# Reading a nanobody interface, change by change

The target is subunit IIA of the glucose-specific PTS transporter from Eubacteriales: MGLFDIFKKSKQEESAKGIVSPTNGELLDISKVPDEVFSTKMMGDGFAIKSTDGVIVSPVDGKIGVVFETKHAIIIESKEGKEILLHLGIDTVNLKGEGFEVFVNVGDEVKAGDKLVKMDLPFIEANAKSSISPVIFTNLESNESIKVTEGPVNAGEAGKVEIVK

The starting binder is a nanobody: QVQLVESGGGLVQAGGSLRLSCAASGSSLNIVAMGWYRQAPGKQREVVATSADGGKTYYADSVKGRFTISRDNDKNTVDLQMNNLKPEDTADYYCRAFVESRGSPLLLYWGQGTQVTVSS

Predicted starting complex, target first:
């Protein structure tokens, strides 16, 4: 076992800037989103989150590409060239921005774990279909898919969401 | 059911200008954002500029100051004025619409694309 093997192992671990969990709460398989367009992957492969505190952080290093006027969705362009749609809740466009506090602007650079938005979960659950929020990778290559380890997570936690080939 | 039709692509010399236009049509046109993306041969499709409701715009660093996105919500069109074009701007350019209405999820639509070639 040579020094190069130790270097490769350490470098791989240090450079494993993957996808982090975007909330405190629970990660879910995309099939559990209560909306068929998302759950059947018509918008792309991904996963879902059910936040416990409404705090949503960036899952990647990147730049904010779109902040919808209704604040219910954000698009992030990752440094690795992936486009990620954070769609906050289901039928939340109809809230017209109520229940969301956004902390970023279009063009902002973000790091994985940076706070993006606060969802008012009681308000959203009372006035929209669900607070379950799909996280969609809209430009995966045909040989790529998303693997999620379902279950409880902390915001910024690595190793639970992977792009697999 | 949204259809996007791009126009305005073509061959232009470096330093020149082009104006791309995209018109959205269909039976359910609650468009909440539109944008322009591009894909050079052998590269992944990348965002060029977006315009959301409320007038907020985004530009990729490589085009900022040279390109201007403008949107007409009454006509459901989005234009991209491209000035001071460079050979690295050569790509297929795609219009995109983000559509969401009551009782429906956010839907993403692509146009068929228009080719821009910038010769040196």
């Amino acid at each position: 076992m040579g020094l190069f093997d130790i270097f490769k192992k350490s470098k791989q671990e240090e450079s494993a800037k993957g996808i982090v969990s975007p909330t405190n709460g629970e990660l879910l398989d995309i099939s559990k989103v209560p909306d068929e367009v998302f759950s059947t992957k018509m918008m792309g492969d991904g996963f879902a989150i059910k936040s416990t505190d409404g705090v949503i952080v960036s899952p990647v290093d990147g730049k904010i590409g779109v902040v919808f006027e209704t604040k219910h969705a954000i698009i992030i362009e990752s440094k690795e060239g992936k486009e990620i749609l954070l769609h906050l809740g289901i039928d939340t466009v109809n809230l017209k921005g109520e229940g969301f506090e956004v902390f970023v602007n279009v063009g902002d650079e973000v790091k994985a774990g940076d706070k993006l938005v606060k969802m008012d979960l009681p308000f959203i659950e009372a006035n929209a279909k669900s607070s379950i929020s799909p996280v969609i990778f809209t430009n995966l290559e045909s040989n790529e898919s998303i693997k999620v380890t379902e279950g409880p997570v902390n915001a910024g936690e690595a190793g639970k969401v992977e792009i697999v080939k | 059911q949204v259809q996007l039709v791009e126009s305005g692509g073509g061959l232009v010399q470096a330093g020149g200008s082009l104006r791309l236009s995209c018109a959205a049509s269909g039976s359910s046109l609650n468009i909440v954002a539109m944008g322009w993306y591009r894909q050079a041969p052998g590269k992944q499709r990348e965002v060029v500029a977006t315009s959301a409701d409320g007038g907020k715009t985004y530009y990729a660093d490589s085009v900022k100051g040279r390109f201007t996105i403008s949107r007409d919500n009454d006509k459901n069109t989005v234009d991209l004025q491209m000035n001071n074009l460079k050979p690295e701007d050569t790509a297929d350019y795609y219009c995109r619409a983000f559509v969401e209405s009551r009782g429906s999820p956010l839907l993403l639509y692509w146009g068929q694309g228009t080719q821009v070639t910038v010769s040196s």

The site combines a strand surface (target K63 to V67, I75, E77, E83), a hydrophobic patch around target M43 and F68, and nearby polar residues, including H72, H87 and the acidic D35 and D91. Numbering is sequential along each chain, with no antibody scheme applied.

Nothing here is measured; every structure and every effect is predicted. Each trial changes the current lead, the best design up to that point, and is compared with it.

## Trial 1

Problem: Is predicted binding gained or reduced with P105K in CDR3?

Solution: Gained. Binder P105 rests against target D35 and V37. Lysine keeps both contacts and adds a salt bridge to D35, a plausible source of the gain. Other contacts shift too, with binder E100 losing its hold on target H72. P105K is carried forward.

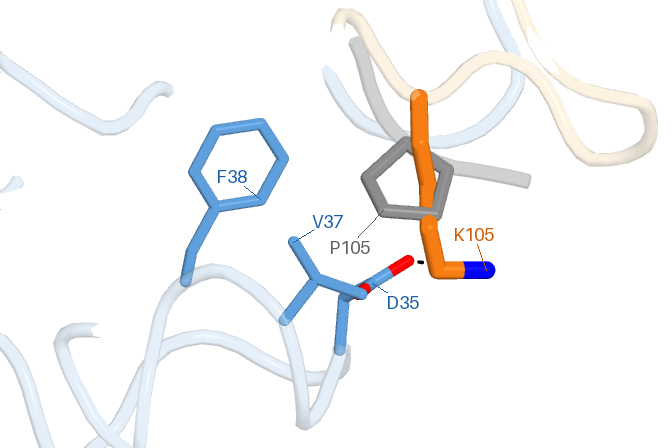
P105K near target D35 and V37, with the old side chain gray, the new one orange and target residues blue. Here and below, any dashes link polar atoms that lie close in one sampled model; the text counts only contacts that most of the models share.

## Trial 2

Problem: We need predicted binding at least as good as the current lead's. Does D53G with T57I, both in CDR2, clear that bar?

Solution: No, it falls far short, and no reliable complex emerges. Binder D53 lies against the like-charged target E69, while T57 only grazes target V106. Removing a repulsion sounds helpful, but glycine also gives up packing and makes a loop more flexible. Either change could be responsible.

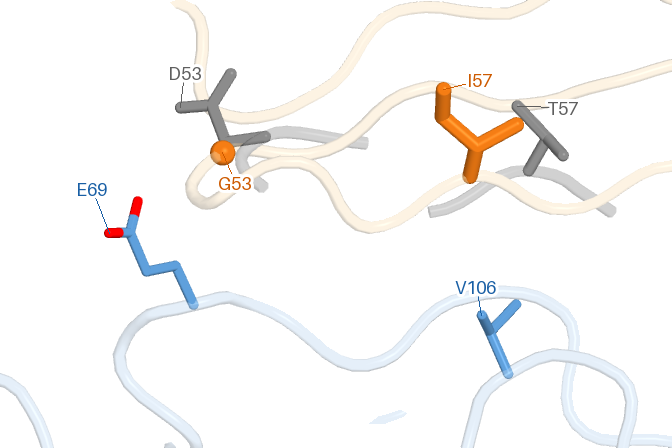
D53G and T57I beside target E69 and V106.

## Trial 3

Problem: In the model, do G54S in CDR2 and S104Y in CDR3 tighten or loosen the complex?

Solution: They loosen it greatly, leaving the binder's placement uncertain. Binder G54 lightly brushes target E69; S104 sits against target D91 and V93 and hydrogen-bonds to N94. Both changes add bulk, so crowding is possible, but we cannot say where.

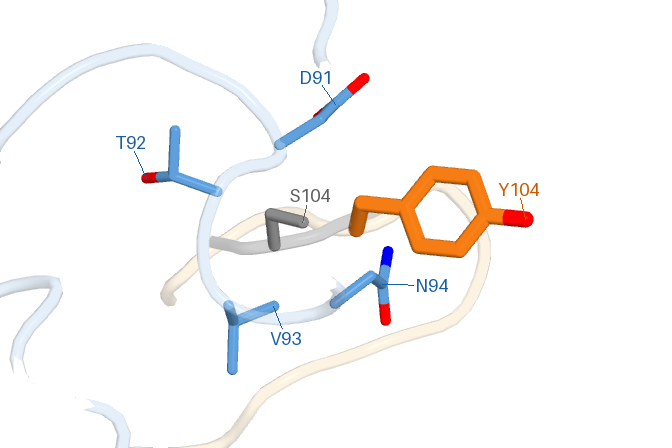
S104Y among target D91, T92, V93 and N94.

## Trial 4

Problem: Our budget covers only variants that improve predicted binding. Does E100F in CDR3 qualify?

Solution: It doesn't; predicted binding drops sharply, with no trustworthy arrangement to inspect. Binder E100 lies against target V93, and in the starting design it hydrogen-bonds to target H72 and H87. Phenylalanine may suit the valine, but it lacks the polar tip those histidines could use.

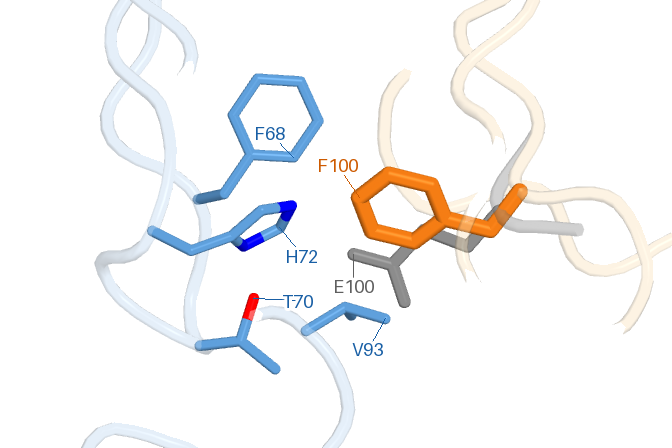
E100F near target F68, H72 and V93.

## Trial 5

Problem: Do A52M in CDR2 and R96M in CDR3 raise or reduce predicted binding?

Solution: They reduce it severely, and the model settles on no convincing complex. Binder A52 just reaches target V66, while R96 forms a salt bridge with target E83. Methionine cannot replace that charge, a likely cost, though the extra bulk at 52 may also matter.

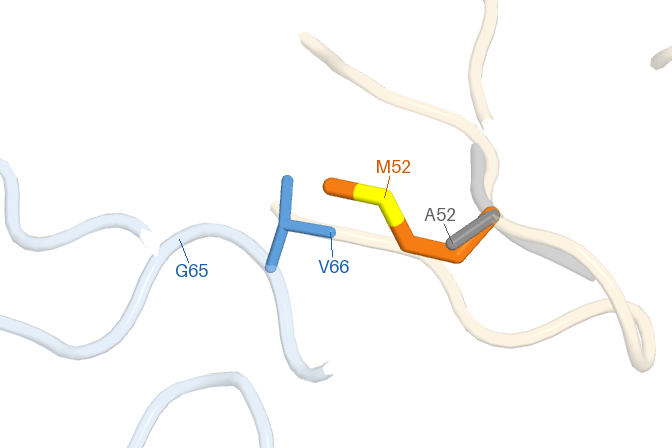
A52M near target G65 and V66, with the variant laid onto the earlier design's pose.

## Trial 6

Problem: Does Y58F in CDR2 with L108M in CDR3 at least equal the current lead in predicted binding?

Solution: Yes, and it surpasses it by far. Binder F58 covers the same target residues as the tyrosine: K63, I64, G65, E77 and V106. Binder M108, like the leucine, touches target M43 and T138. The contacts therefore don't explain the gain. Shedding a hydroxyl or adding a flexible side chain may improve the fit, but neither is tested alone. Both changes are kept.

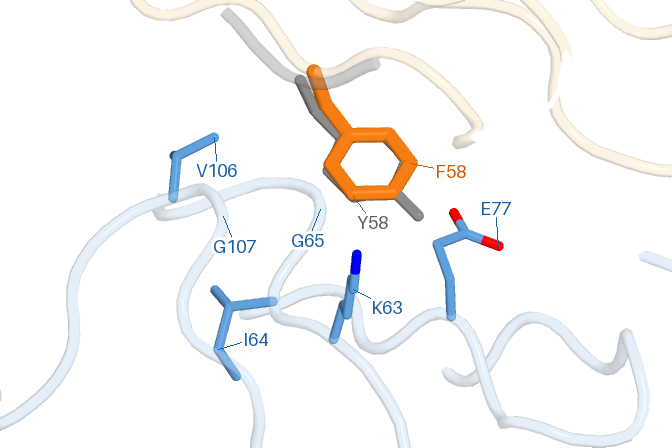
Y58F against target K63, I64, G65, E77 and V106.

## Trial 7

Problem: Does E100Y tighten or loosen the modelled complex?

Solution: It tightens it. Tyrosine keeps the glutamate's contact with target V93, adds packing against F68 and H72, and hydrogen-bonds to H72 and H87. Since phenylalanine fares poorly here, we can infer that the ring needs its hydroxyl. Nearby, binder S104 trades its hydrogen bond with target N94 for one with D91. E100Y joins the lead.

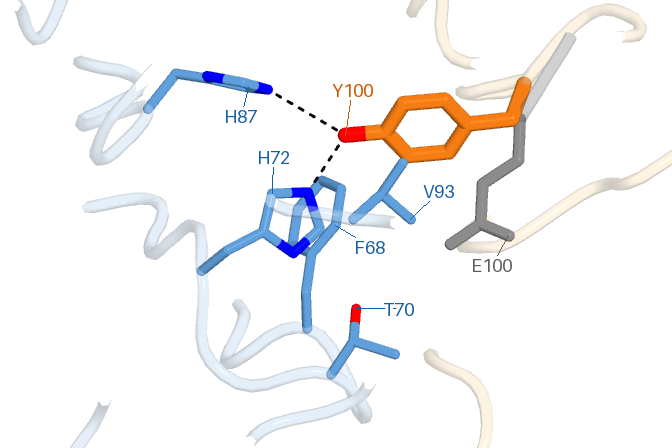
E100Y among target F68, H72, H87 and V93.

## Trial 8

Problem: If only a predicted improvement earns a place, does F98L in CDR3 qualify?

Solution: It doesn't; predicted binding falls steeply, and the binder cannot be placed reliably. Binder F98 nestles against target M43, F68 and I75. Leucine is also hydrophobic, but it is smaller and lacks a flat ring, so it probably fills this patch less well.

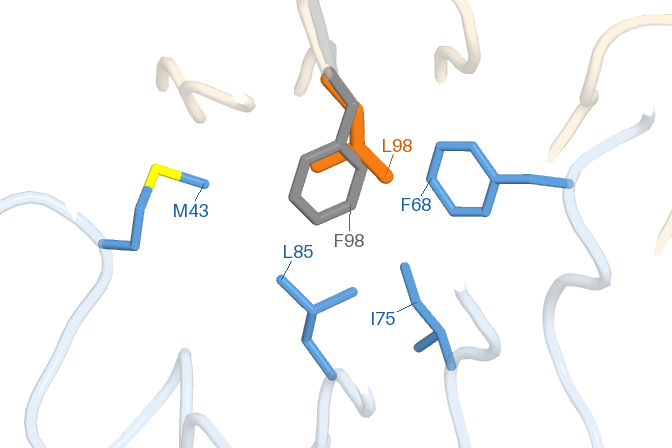
F98L beside target M43, F68, I75 and L85.

## Trial 9

Problem: Is binding expected to be gained or reduced with S104N?

Solution: Neither; the prediction is about the same. Binder S104 touches and hydrogen-bonds to target D91, whereas asparagine leans on V93 instead. The serine's hydrogen bond appears dispensable, or else the new contact compensates. The lead keeps S104.

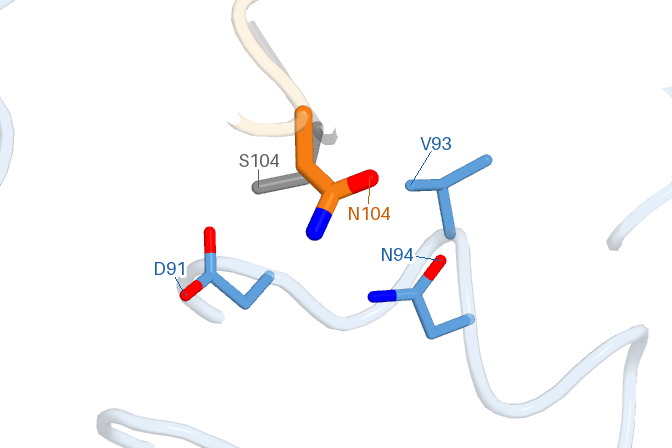
S104N near target D91, V93 and N94.

## Trial 10

Problem: Our bar is the current lead's predicted binding. Does A52V with R96L clear it?

Solution: No, it falls well short and yields no dependable structure. Binder A52 skims target V66 and V67, and R96 pairs with target E83. As in trial 5, position 52 grows while position 96 loses its charge, so the two effects remain entangled.

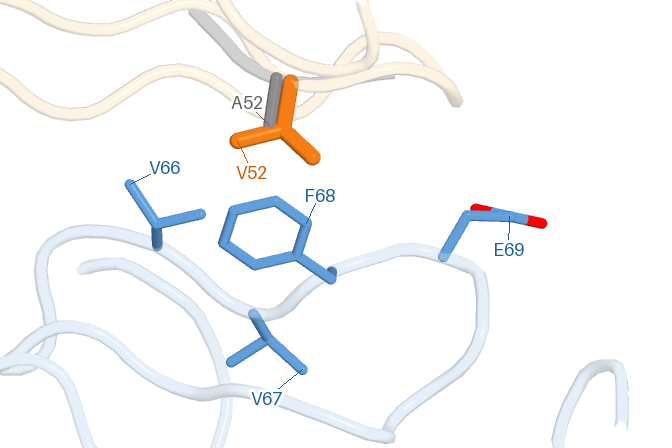
A52V alongside target V66, V67, F68 and E69.

## Trial 11

Problem: In the model, do V32P and A33V in CDR1 tighten or loosen the complex?

Solution: They tighten it. Proline keeps binder position 32 against target F68. At 33, alanine scarcely reaches target V66, whereas valine packs against both V66 and F68. The gain comes even though binder Q44 and R45 lose their framework hydrogen bonds to the target. Better filling and a stiffer loop are both plausible causes, and this trial cannot separate them. Both changes are carried forward.

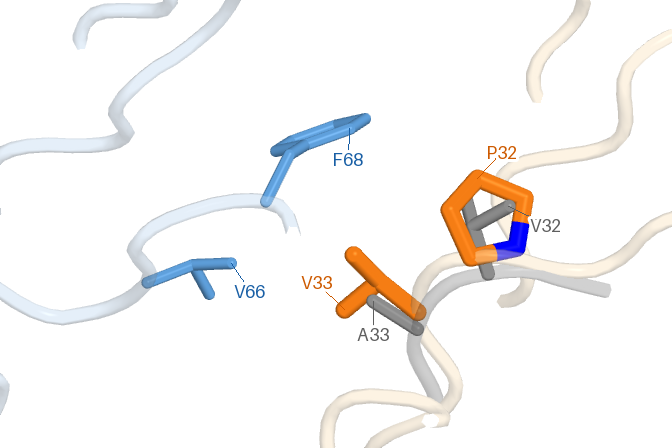
V32P and A33V against target V66 and F68.

## Trial 12

Problem: We can pay only for better predicted binding. Does R96L on its own qualify?

Solution: It doesn't; predicted binding goes down heavily. The salt bridge from binder R96 to target E83 disappears, and leucine hardly reaches that glutamate. With the change isolated, we can infer that the long, positive side chain matters. Its loss could suffice to explain trials 5 and 10, leaving position 52 unresolved.

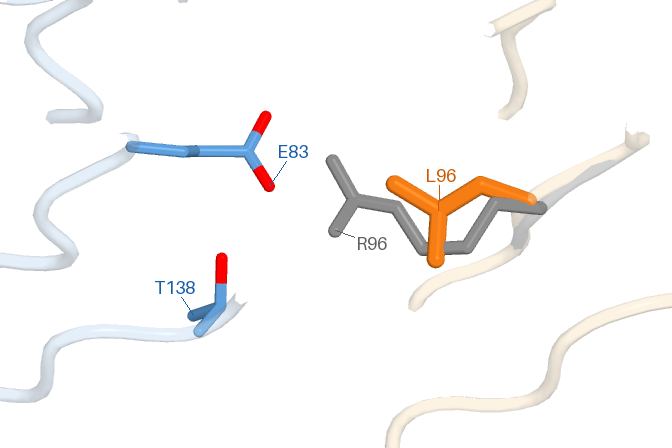
R96L near target E83 and T138.

## Trial 13

Problem: Does F58I increase or reduce predicted binding?

Solution: It reduces it. Isoleucine retains the ring's contacts with target K63, G65 and V106 but loses I64 and E77. Binder Y37 and V47 also lose packing, against target E83 and E77 respectively. A broad ring seems to cover this strand surface better than a branched side chain. F58 stays.

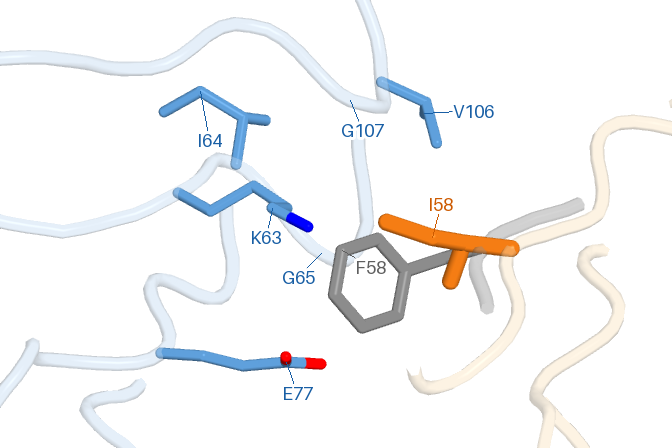
F58I over target K63, I64, G65, E77 and V106.

## Trial 14

Problem: Does Y100F match or exceed the current lead in predicted binding?

Solution: No, it falls far below. Binder F100 still touches target H72 and V93, and adds F68, but the hydrogen bonds to H72 and H87 are gone. Only a hydroxyl separates the two side chains, which supports our reading of trials 4 and 7: packing alone seems insufficient here.

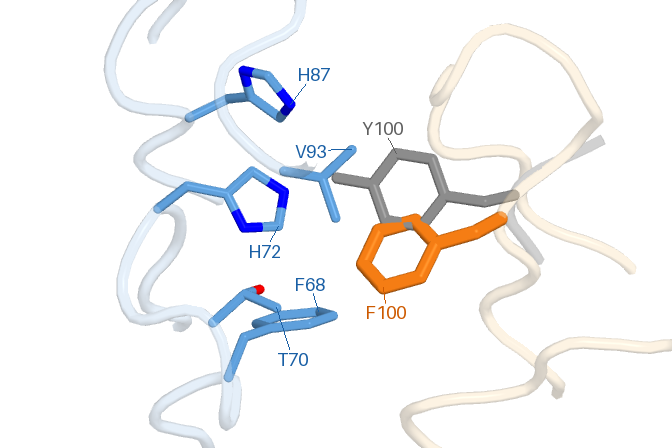
Y100F among target F68, H72, H87 and V93.

## Trial 15

Problem: Does V33I make the computed complex tighter or looser?

Solution: Looser. Isoleucine touches target V66 and F68 just as valine does, while binder T50 loses its hydrogen bond to the backbone of target G65. The contacts give no clear cause, though the extra carbon may overfill a space that valine fits. V33 stays.

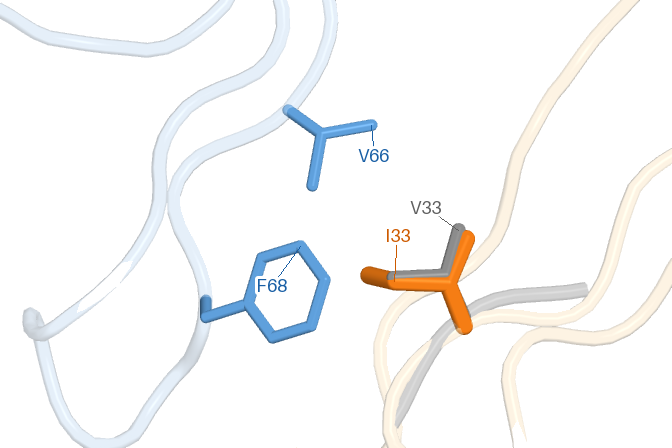
V33I against target V66 and F68.

## Trial 16

Problem: With a budget for predicted gains only, does Y100L with L107Y, both in CDR3, qualify?

Solution: It doesn't; predicted binding declines sharply. Binder L100 keeps target V93 but loses the packing on H72 and the hydrogen bonds to H72 and H87. Binder Y107 adds target M42 to the leucine's contact with V37. Earlier trials make position 100 the likelier cause, but L107Y is not tested alone.

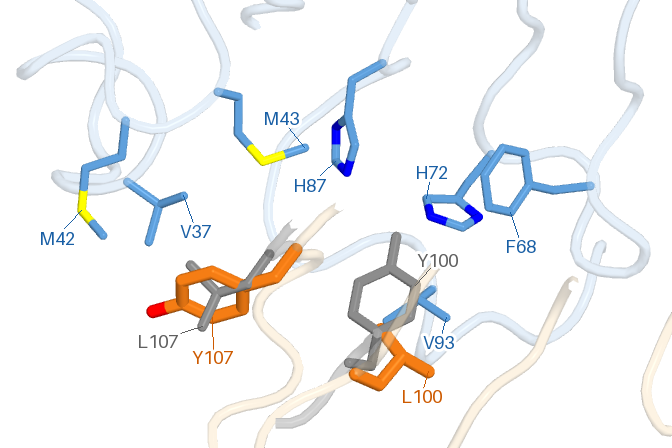
Y100L and L107Y with target V37, M42, H72, H87 and V93.

## Trial 17

Problem: Is predicted binding gained or reduced with T57L and S104I?

Solution: Neither; it is essentially unchanged. Binder position 57 grazes target V106 either way. I104 gives up the serine's hydrogen bond and only brushes target D91, V93 and N94. Binder T50 and Y100 also lose their hydrogen bonds, while Q44 gains contacts around target K82. That Y100's bonds vanish at no evident net cost warns us against trusting any single modelled contact. Neither change is kept.

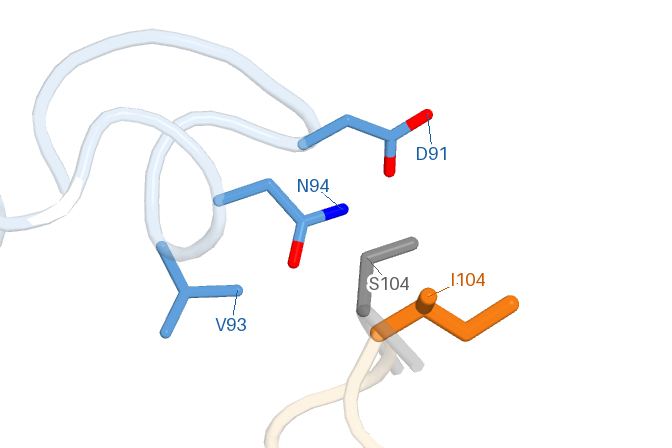
S104I beside target D91, V93 and N94.

## What the target wants

The best design comes from trial 11 and carries V32P, A33V, Y58F, E100Y, P105K and L108M. Its interface is modelled with confidence, and it is predicted to bind far better than the start.

Its sequence is: QVQLVESGGGLVQAGGSLRLSCAASGSSLNIPVMGWYRQAPGKQREVVATSADGGKTFYADSVKGRFTISRDNDKNTVDLQMNNLKPEDTADYYCRAFVYSRGSKLLMYWGQGTQVTVSS

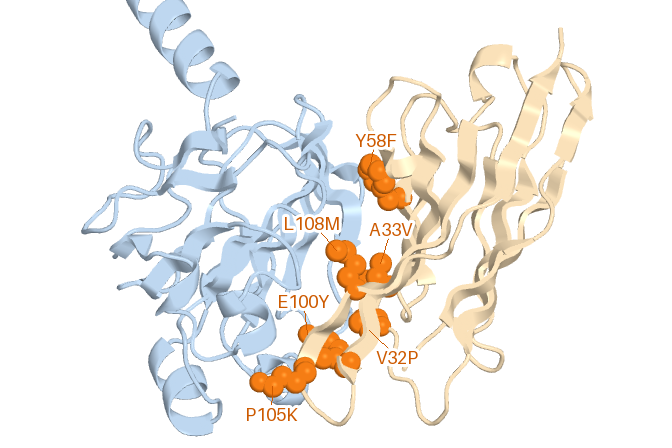
The final complex, with the target pale blue, the binder pale orange and side chains that differ from the start as orange spheres.

In CDR3, the predictions favor arginine at binder position 96 facing target E83, phenylalanine at 98 on the hydrophobic patch, and tyrosine at 100, whose hydroxyl can reach target H72 and H87. They also favor lysine at binder 105, beside target D35 and E36.

Elsewhere they favor an aromatic ring at binder 58 across the target strands and valine at 33 against target V66 and F68. F58 with M108, and P32 with V33, are predicted to help as pairs, with individual shares unknown. Binder 57 and 104 accept some substitutions without predicted benefit.

The predictions argue against removing the charge at binder 96, placing a purely hydrophobic residue at 100, exchanging the rings at 58 or 98 for branched side chains, and enlarging 33 to isoleucine.